Nanobody variants against a Legionella response regulator

This site on a response regulator transcription factor from Legionella posed a problem of mixed chemistry. A largely nonpolar helical face lay beside loops bearing amides, acids and lysines, and a binder had to cover the first while accommodating the second. All structures and outcomes were computed rather than measured, with the effect of each replacement inferred from a predicted interface.

Target sequence: MKKIKLYIVDDNEAICDALFLLLNSVYKDQLELKIFNHPAHFLQQYSPEWDGCLIVDMNIPSMSGLELVQEIKSNPCKLKIFMMSGSAKESIINTQLNYGIDEFIEKPFKTDLFLEKITNLI

Starting nanobody (VHH): ELQLVESGGGLVQAGGSLTVSCAASGRTISDFIMGWSRQAPGKERELVAVIFDEGATAYADTVKGRFTISRDNAKNTLYLQMNSLKPEDTAMYYCAAFDLGDGVELYWGQGTQVTVSG

Computed backbone of the complex, before any changes:
Amino acid sequence: MKKIKLYIVDDNEAICDALFLLLNSVYKDQLELKIFNHPAHFLQQYSPEWDGCLIVDMNIPSMSGLELVQEIKSNPCKLKIFMMSGSAKESIINTQLNYGIDEFIEKPFKTDLFLEKITNLI
Amino acid sequence: ELQLVESGGGLVQAGGSLTVSCAASGRTISDFIMGWSRQAPGKERELVAVIFDEGATAYADTVKGRFTISRDNAKNTLYLQMNSLKPEDTAMYYCAAFDLGDGVELYWGQGTQVTVSG
Repeated sequence: MKKIKLYIVDDNEAICDALFLLLNSVYKDQLELKIFNHPAHFLQQYSPEWDGCLIVDMNIPSMSGLELVQEIKSNPCKLKIFMMSGSAKESIINTQLNYGIDEFIEKPFKTDLFLEKITNLI
Repeated sequence: ELQLVESGGGLVQAGGSLTVSCAASGRTISDFIMGWSRQAPGKERELVAVIFDEGATAYADTVKGRFTISRDNAKNTLYLQMNSLKPEDTAMYYCAAFDLGDGVELYWGQGTQVTVSG
């Protein structure tokens, strides 16, 4: 059975807790999920060999999701990048075209669309 | 401006059942991810059940199969049906609402005490 590798970077613990429960309920024993409440902690552990999907919030006070993606994309990266943001129009256009982001969703989002987009990337 | 008020807590014997409710006012709960958290004395608050705006539900492993979250949008009320209760389920149960938009907001009720004896 092939593992589904997901990584979440979001400073909002309540959101991370809700997503943890959701993703475990859907993918169950197939899921390998790592949650980071700080981009620095993600970068400290990150390796270019990591594959799977990085789900990252754009609006993180210490380092934006875009800055995090730019940092890991400075070298070849195996992760699919799924960006979450509360500001849709300009951010989606600029981000998807300019930074190698594989998928985007505007908050607040529908759960079935969120899961569909993840499934399409993995 | 969302206000959440829990009720229905009480003393129940181990193996028993109890339903707690969360009445909401000021805003419509269908616009939020709704959940139930609990906090036992000396422990951290734990999110045990969540219902998403499309109706999908998820549960912590500690309560899966025993607890059921539901909502009635017409009554603007969230429910948690708790079956096969154990002494370790003893806690203050809080209703929570999560707004996933810009400026993420988290609303809590004041809680309702559930005590499982036996």

Residues were numbered sequentially along each chain, without an antibody scheme. At the start, the binder's framework Leu47 and its CDR2 covered the target helix around Leu21, with CDR2 also reaching Thr111. CDR3 lay over target Ala14, Ile15 and the neighbouring loops. Each round was compared with the reference, meaning the best design up to that point.

Round 1 combined A58L and V104F, which conferred greatly diminished predicted binding against the reference. Binder Ala58 had rested on target Leu21, while Val104 grazed target Asn12. The variant could not be placed reliably. Both side chains grew, so crowding was plausible, but neither could be singled out.

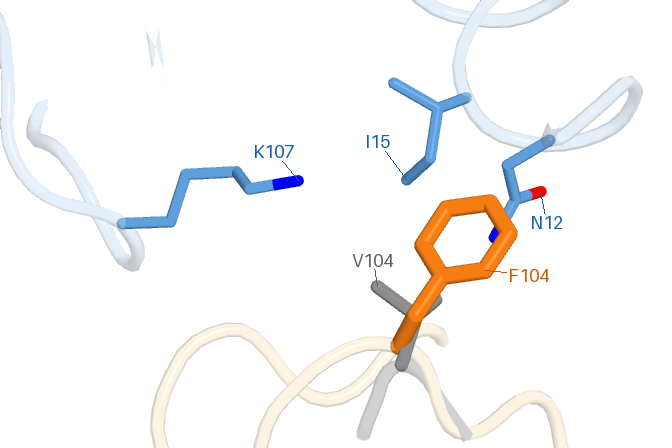
V104F laid onto the earlier pose, with the old side chain gray, the new one orange, and target Asn12, Ile15 and Lys107 blue. The close-ups each come from a single predicted structure, whose polar contacts are dashed; the text goes by what most predictions agree on, which may be fewer bonds.

In round 2, F52L sharply reduced modelled binding. Binder Phe52 had bridged Ala18 and Leu22 on one target helix and Thr111 on another, and with leucine there was no dependable pose. Leucine is also nonpolar, so the ring's breadth and flat shape probably mattered in spanning the two helices.

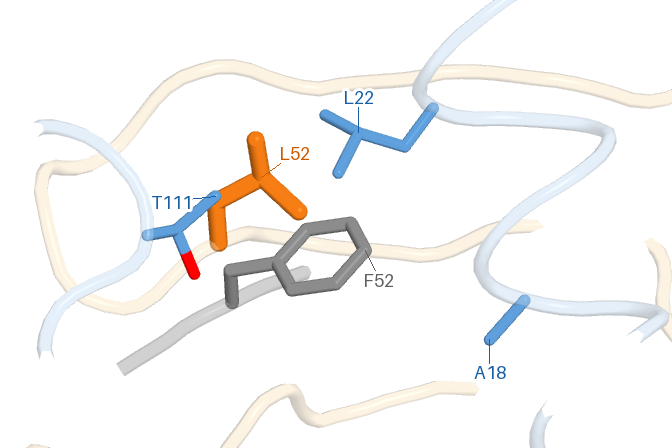
F52L with target Ala18, Leu22 and Thr111.

For the round 3 binder, carrying V50Y and F98Y, predicted association was strongly disfavored. Binder Val50 had sat against target Leu21, and Phe98 against target Ala14. Both replacements brought a hydroxyl to a nonpolar contact, and the first added considerable bulk, but the complex was too uncertain to show which mattered.

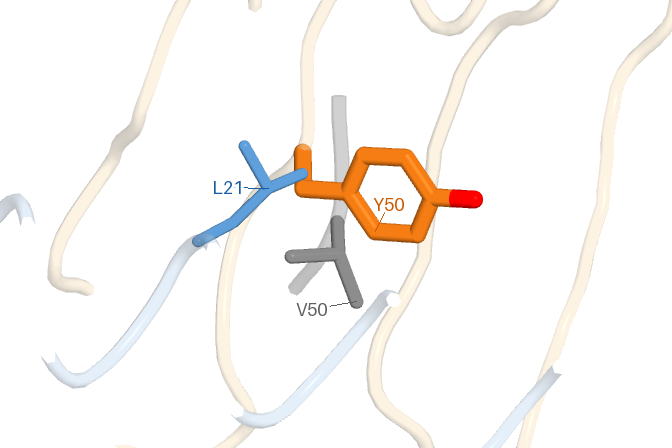
V50Y with target Leu21.

Round 4 paired E54D with A58D, which conferred much weaker predicted binding. Binder Glu54 had hydrogen-bonded to target Thr111, and the variant gave no trustworthy pose. Shortening that acid might have strained the bonds, or placing a charge at position 58 against target Leu21 might have been costly.

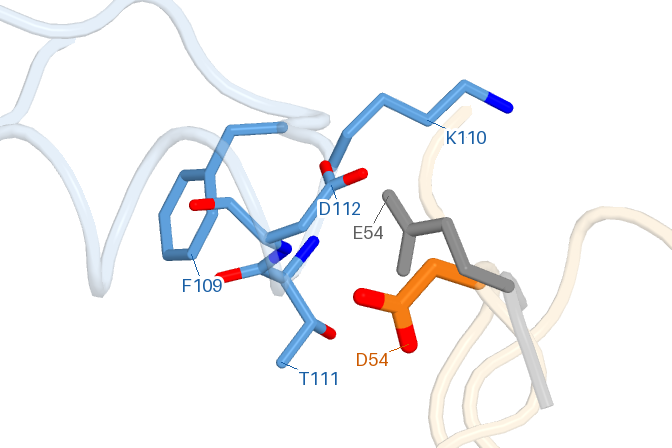
E54D laid onto the earlier pose, with target Phe109, Lys110, Thr111 and Asp112.

In round 5, A56L and F98V did essentially nothing to computed binding. Binder Leu56 reached target Leu22, where alanine had lacked a lasting contact, and binder Asp53 gained a hydrogen bond to target Thr111. Val98 only brushed target Ala14 and Ile15, giving up the ring's firmer contact with Ala14. Gains and losses may have cancelled, and the pair was not kept.

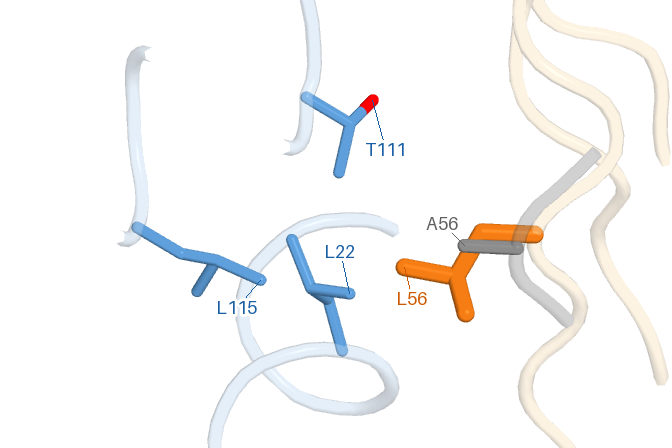
A56L with target Leu22, Thr111 and Leu115.

With F98Y alone, in round 6, modelled association was heavily disfavored. Phenylalanine had lain against target Ala14, and the tyrosine variant found no reliable placement. The only addition was a hydroxyl, suggesting a penalty for burying a polar group without a partner. This replacement could have sufficed to explain round 3.

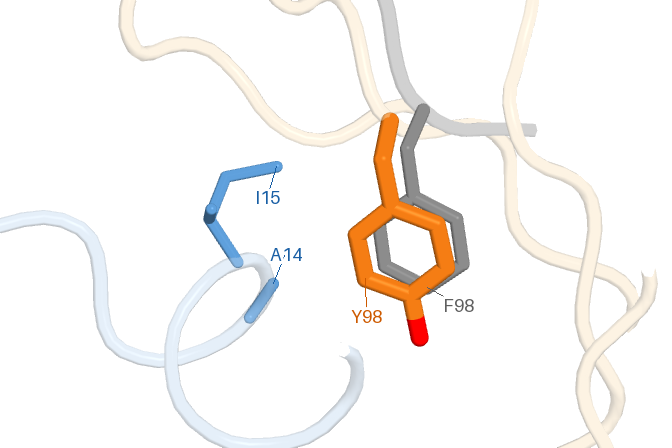
F98Y with target Ala14 and Ile15.

Round 7 introduced Y59I and V104L, which conferred diminished predicted binding. Binder Tyr59 and Val104 had only skimmed target Leu21 and Asn12, respectively. Those light contacts did not explain the loss, and the new pose was uncertain. The starting design remained the reference.

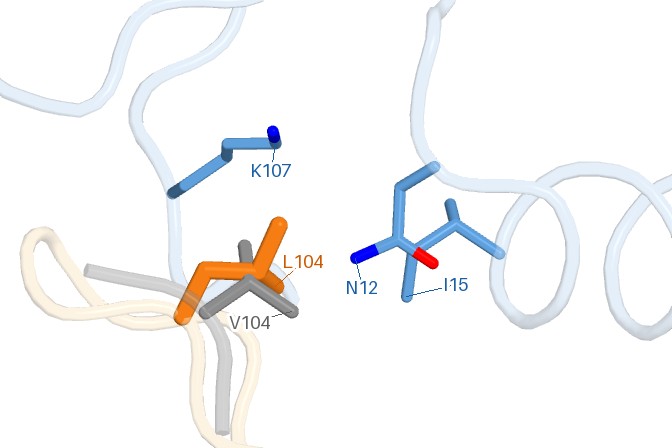
V104L with target Asn12, Ile15 and Lys107.

In round 8, L106N greatly improved predicted binding. This CDR3 leucine had leaned on target Ala14, whereas asparagine hydrogen-bonded to target Asn12. Binder Leu47 also gained contact with target Ala18, and Leu100 met target Lys107 through both packing and a backbone hydrogen bond. An amide can donate and accept hydrogen bonds, and pairing two of them may have helped seat CDR3. The variant became the reference.

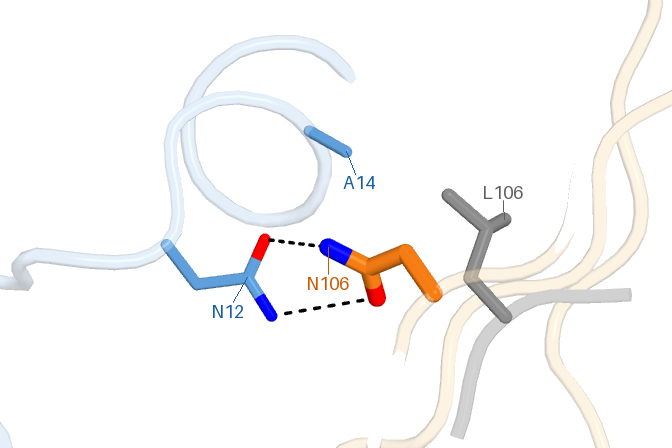
L106N with target Asn12 and Ala14.

For the round 9 binder, carrying E54D and L100F, computed association was favored over the reference. Asp54 preserved the hydrogen bonds to target Thr111 and stayed near the like charge of Asp112. Phe100 kept leucine's contacts with target Ile15, Lys107 and Phe109 and added Pro108, though the backbone bond to Lys107 was lost. The ring may have filled this patch more fully, but its share was not isolated. Both replacements were carried forward, and the tolerance of Asp54 made A58D the likelier cause in round 4.

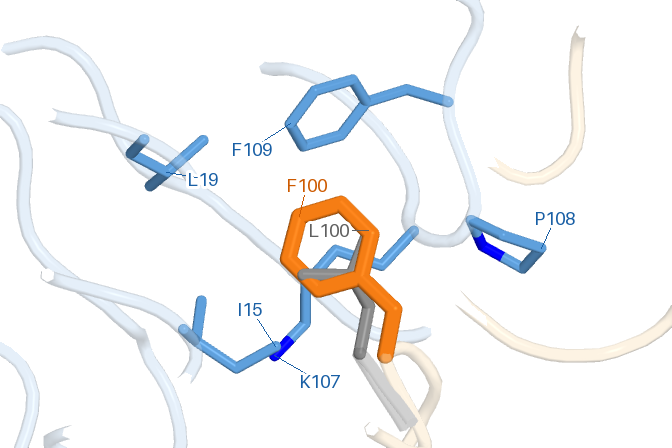
L100F with target Ile15, Leu19, Lys107, Pro108 and Phe109.

Round 10 tested G101A, which conferred no appreciable change in predicted binding. The CDR3 glycine had scarcely reached target Lys107, and alanine made no persistent contact. The extra methyl group apparently had nothing to cover, and glycine stayed.

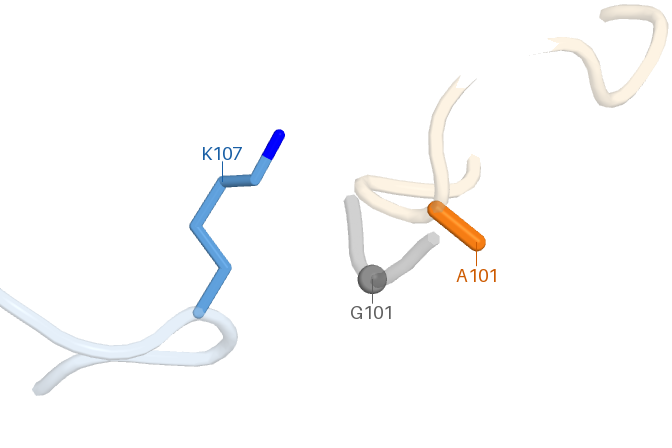
G101A with target Lys107.

In round 11, D53Q and V104G improved modelled binding. Binder Asp53 had only grazed target Pro108 and Phe109, while the longer, neutral glutamine settled against Pro108. Gly104 gave up valine's faint contact with target Asn12. Binder Asp102 gained a hydrogen bond to the backbone of target Gly86, although it also approached the negative Asp57. Better packing in CDR2 or a freer CDR3 could have been responsible, and both replacements entered the reference.

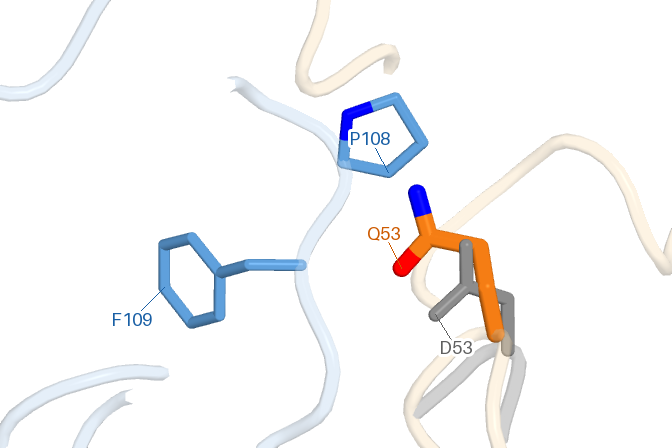
D53Q with target Pro108 and Phe109.

With F98L and G103N, in round 12, predicted association was on par with the reference. Leu98 held the contact with target Ala14 and added Ile15, while position 103 lost a marginal contact with target Asn59. Together with rounds 5 and 6, this suggested that position 98 needed nonpolar character more than a ring. Neither replacement was kept.

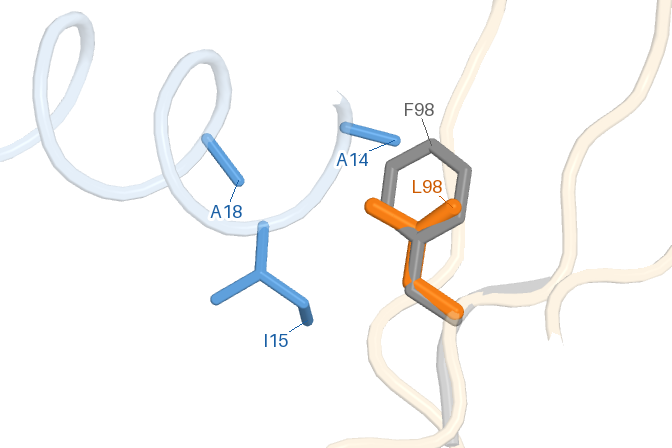
F98L with target Ala14, Ile15 and Ala18.

Round 13 tested D54Y, which conferred about the same computed binding as the reference. Tyrosine gave up the hydrogen bonds to target Thr111 but removed the like charge near Asp112 and lay along Pro108, Phe109 and Lys110. Binder Phe100 also gained a backbone hydrogen bond to target Lys107. The exchange seemed roughly even, and Asp54 remained.

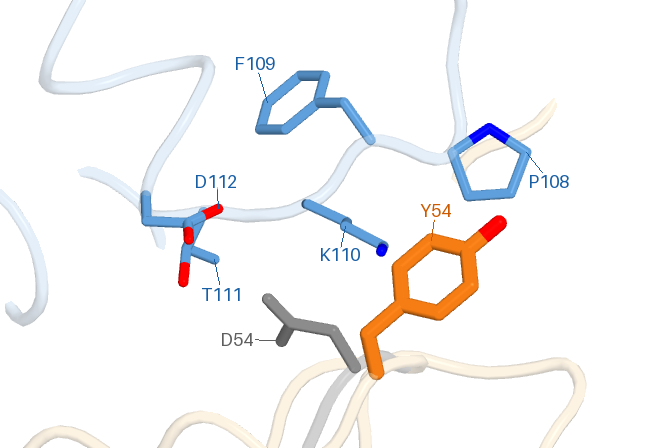
D54Y with target Pro108, Phe109, Lys110, Thr111 and Asp112.

In round 14, V50M and D102H reduced predicted binding. Met50 touched target Ala18 and Leu21, as valine had. Asp102 had made a salt bridge with target Lys107, bonded to the Gly86 backbone and rested on Asn59, and histidine kept none of this. Binder Leu47 and Gln53 lost target Ala18 and Pro108, respectively, although the Gly104 backbone gained a bond to target Asn12. The missing acid and the bulkier methionine were both plausible causes, and the reference stood.

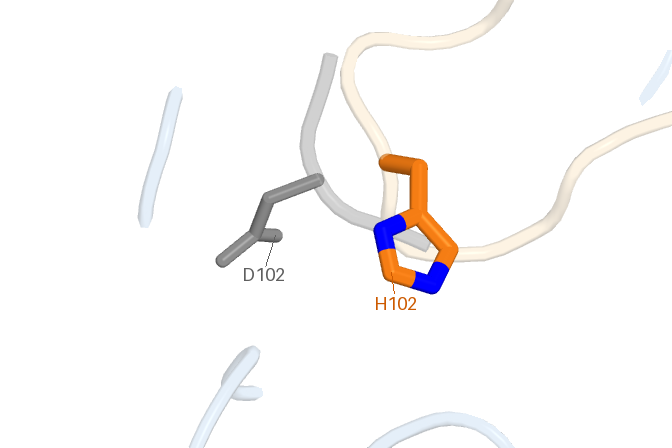
D102H, with the old binder laid onto the new pose and no target residue near enough to be drawn.

For the round 15 binder, carrying V50Y and Y59I, modelled association was strongly disfavored. Tyr50 still met target Ala18 and Leu21, but binder Leu47 again lost Ala18, and position 59 no longer brushed Leu21. A large residue at position 50 may have pushed Leu47 away. However, Y59I had also been part of the loss in round 7, so the cause stayed unresolved.

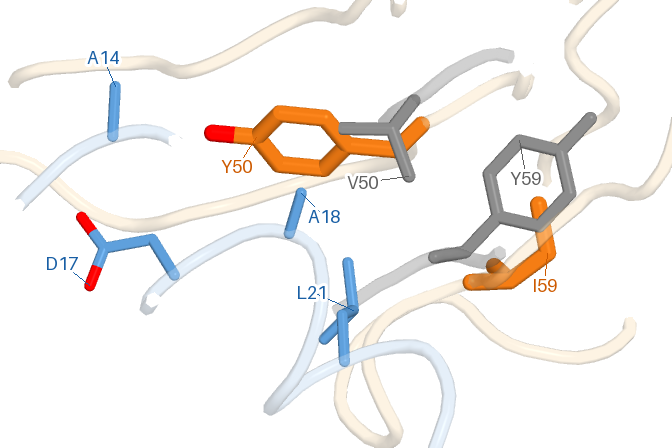
V50Y and Y59I with target Ala14, Asp17, Ala18 and Leu21.

Round 16 combined Q53P and F100M, which conferred no real change in predicted binding. Pro53 lost glutamine's contact with target Pro108. Met100 lay on target Pro108 and Phe109 and made a backbone hydrogen bond to Lys107, but lacked the ring's packing against Ile15 and Lys107. Binder Ile33 gained target Ala18, perhaps helping to compensate. The pair was not carried forward.

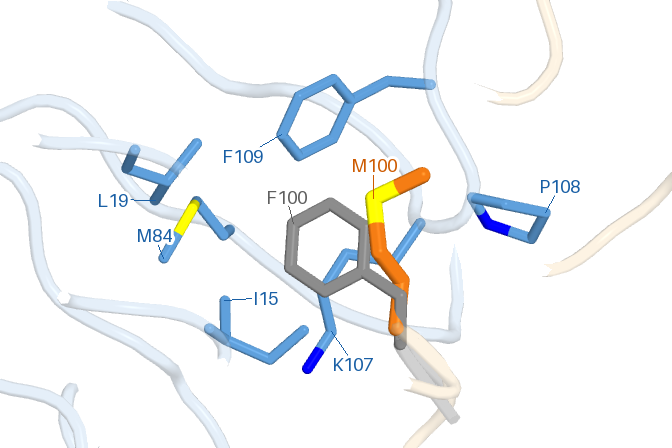
F100M with target Ile15, Leu19, Met84, Lys107, Pro108 and Phe109.

The best design was that of round 11, carrying D53Q, E54D, L100F, V104G and L106N. It had a confidently modelled interface and far better predicted binding than the start.

Final sequence: ELQLVESGGGLVQAGGSLTVSCAASGRTISDFIMGWSRQAPGKERELVAVIFQDGATAYADTVKGRFTISRDNAKNTLYLQMNSLKPEDTAMYYCAAFDFGDGGENYWGQGTQVTVSG

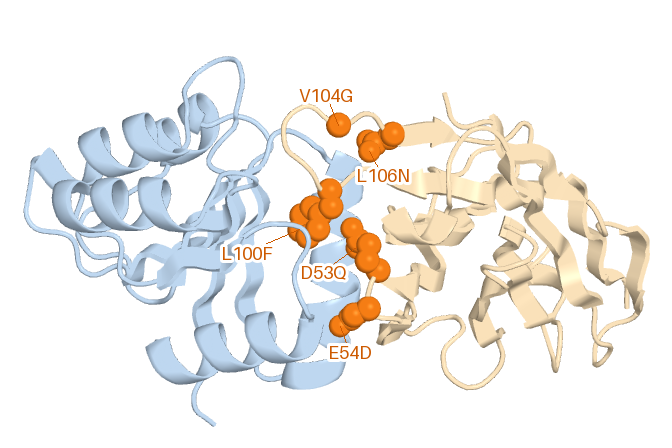
The final complex, with the target pale blue, the binder pale orange and the side chains that differ from the start as orange spheres.

Overall, the predictions favored a nonpolar cover for the target helix from Ala14 to Leu22, supplied by binder Leu47, compact Val50 and Ala58, the ring of Phe52, and phenylalanine or leucine at position 98. A large nonpolar side chain at position 100, phenylalanine or methionine, suited the patch around target Phe109. Toward the loops they favored matched polar partners, most clearly Asn106 for target Asn12 and, less certainly, Asp102 for target Lys107 and Gly86. Gln53 and Gly104 were supported only as a pair, while position 54 accepted either a hydrogen-bonding acid or a packing tyrosine. The clearest things to avoid were leucine at binder positions 52 and 106 and tyrosine at 98. Paired replacements also argued, more tentatively, against bulk at 50, 58 or 104, an acid at 58 and isoleucine at 59.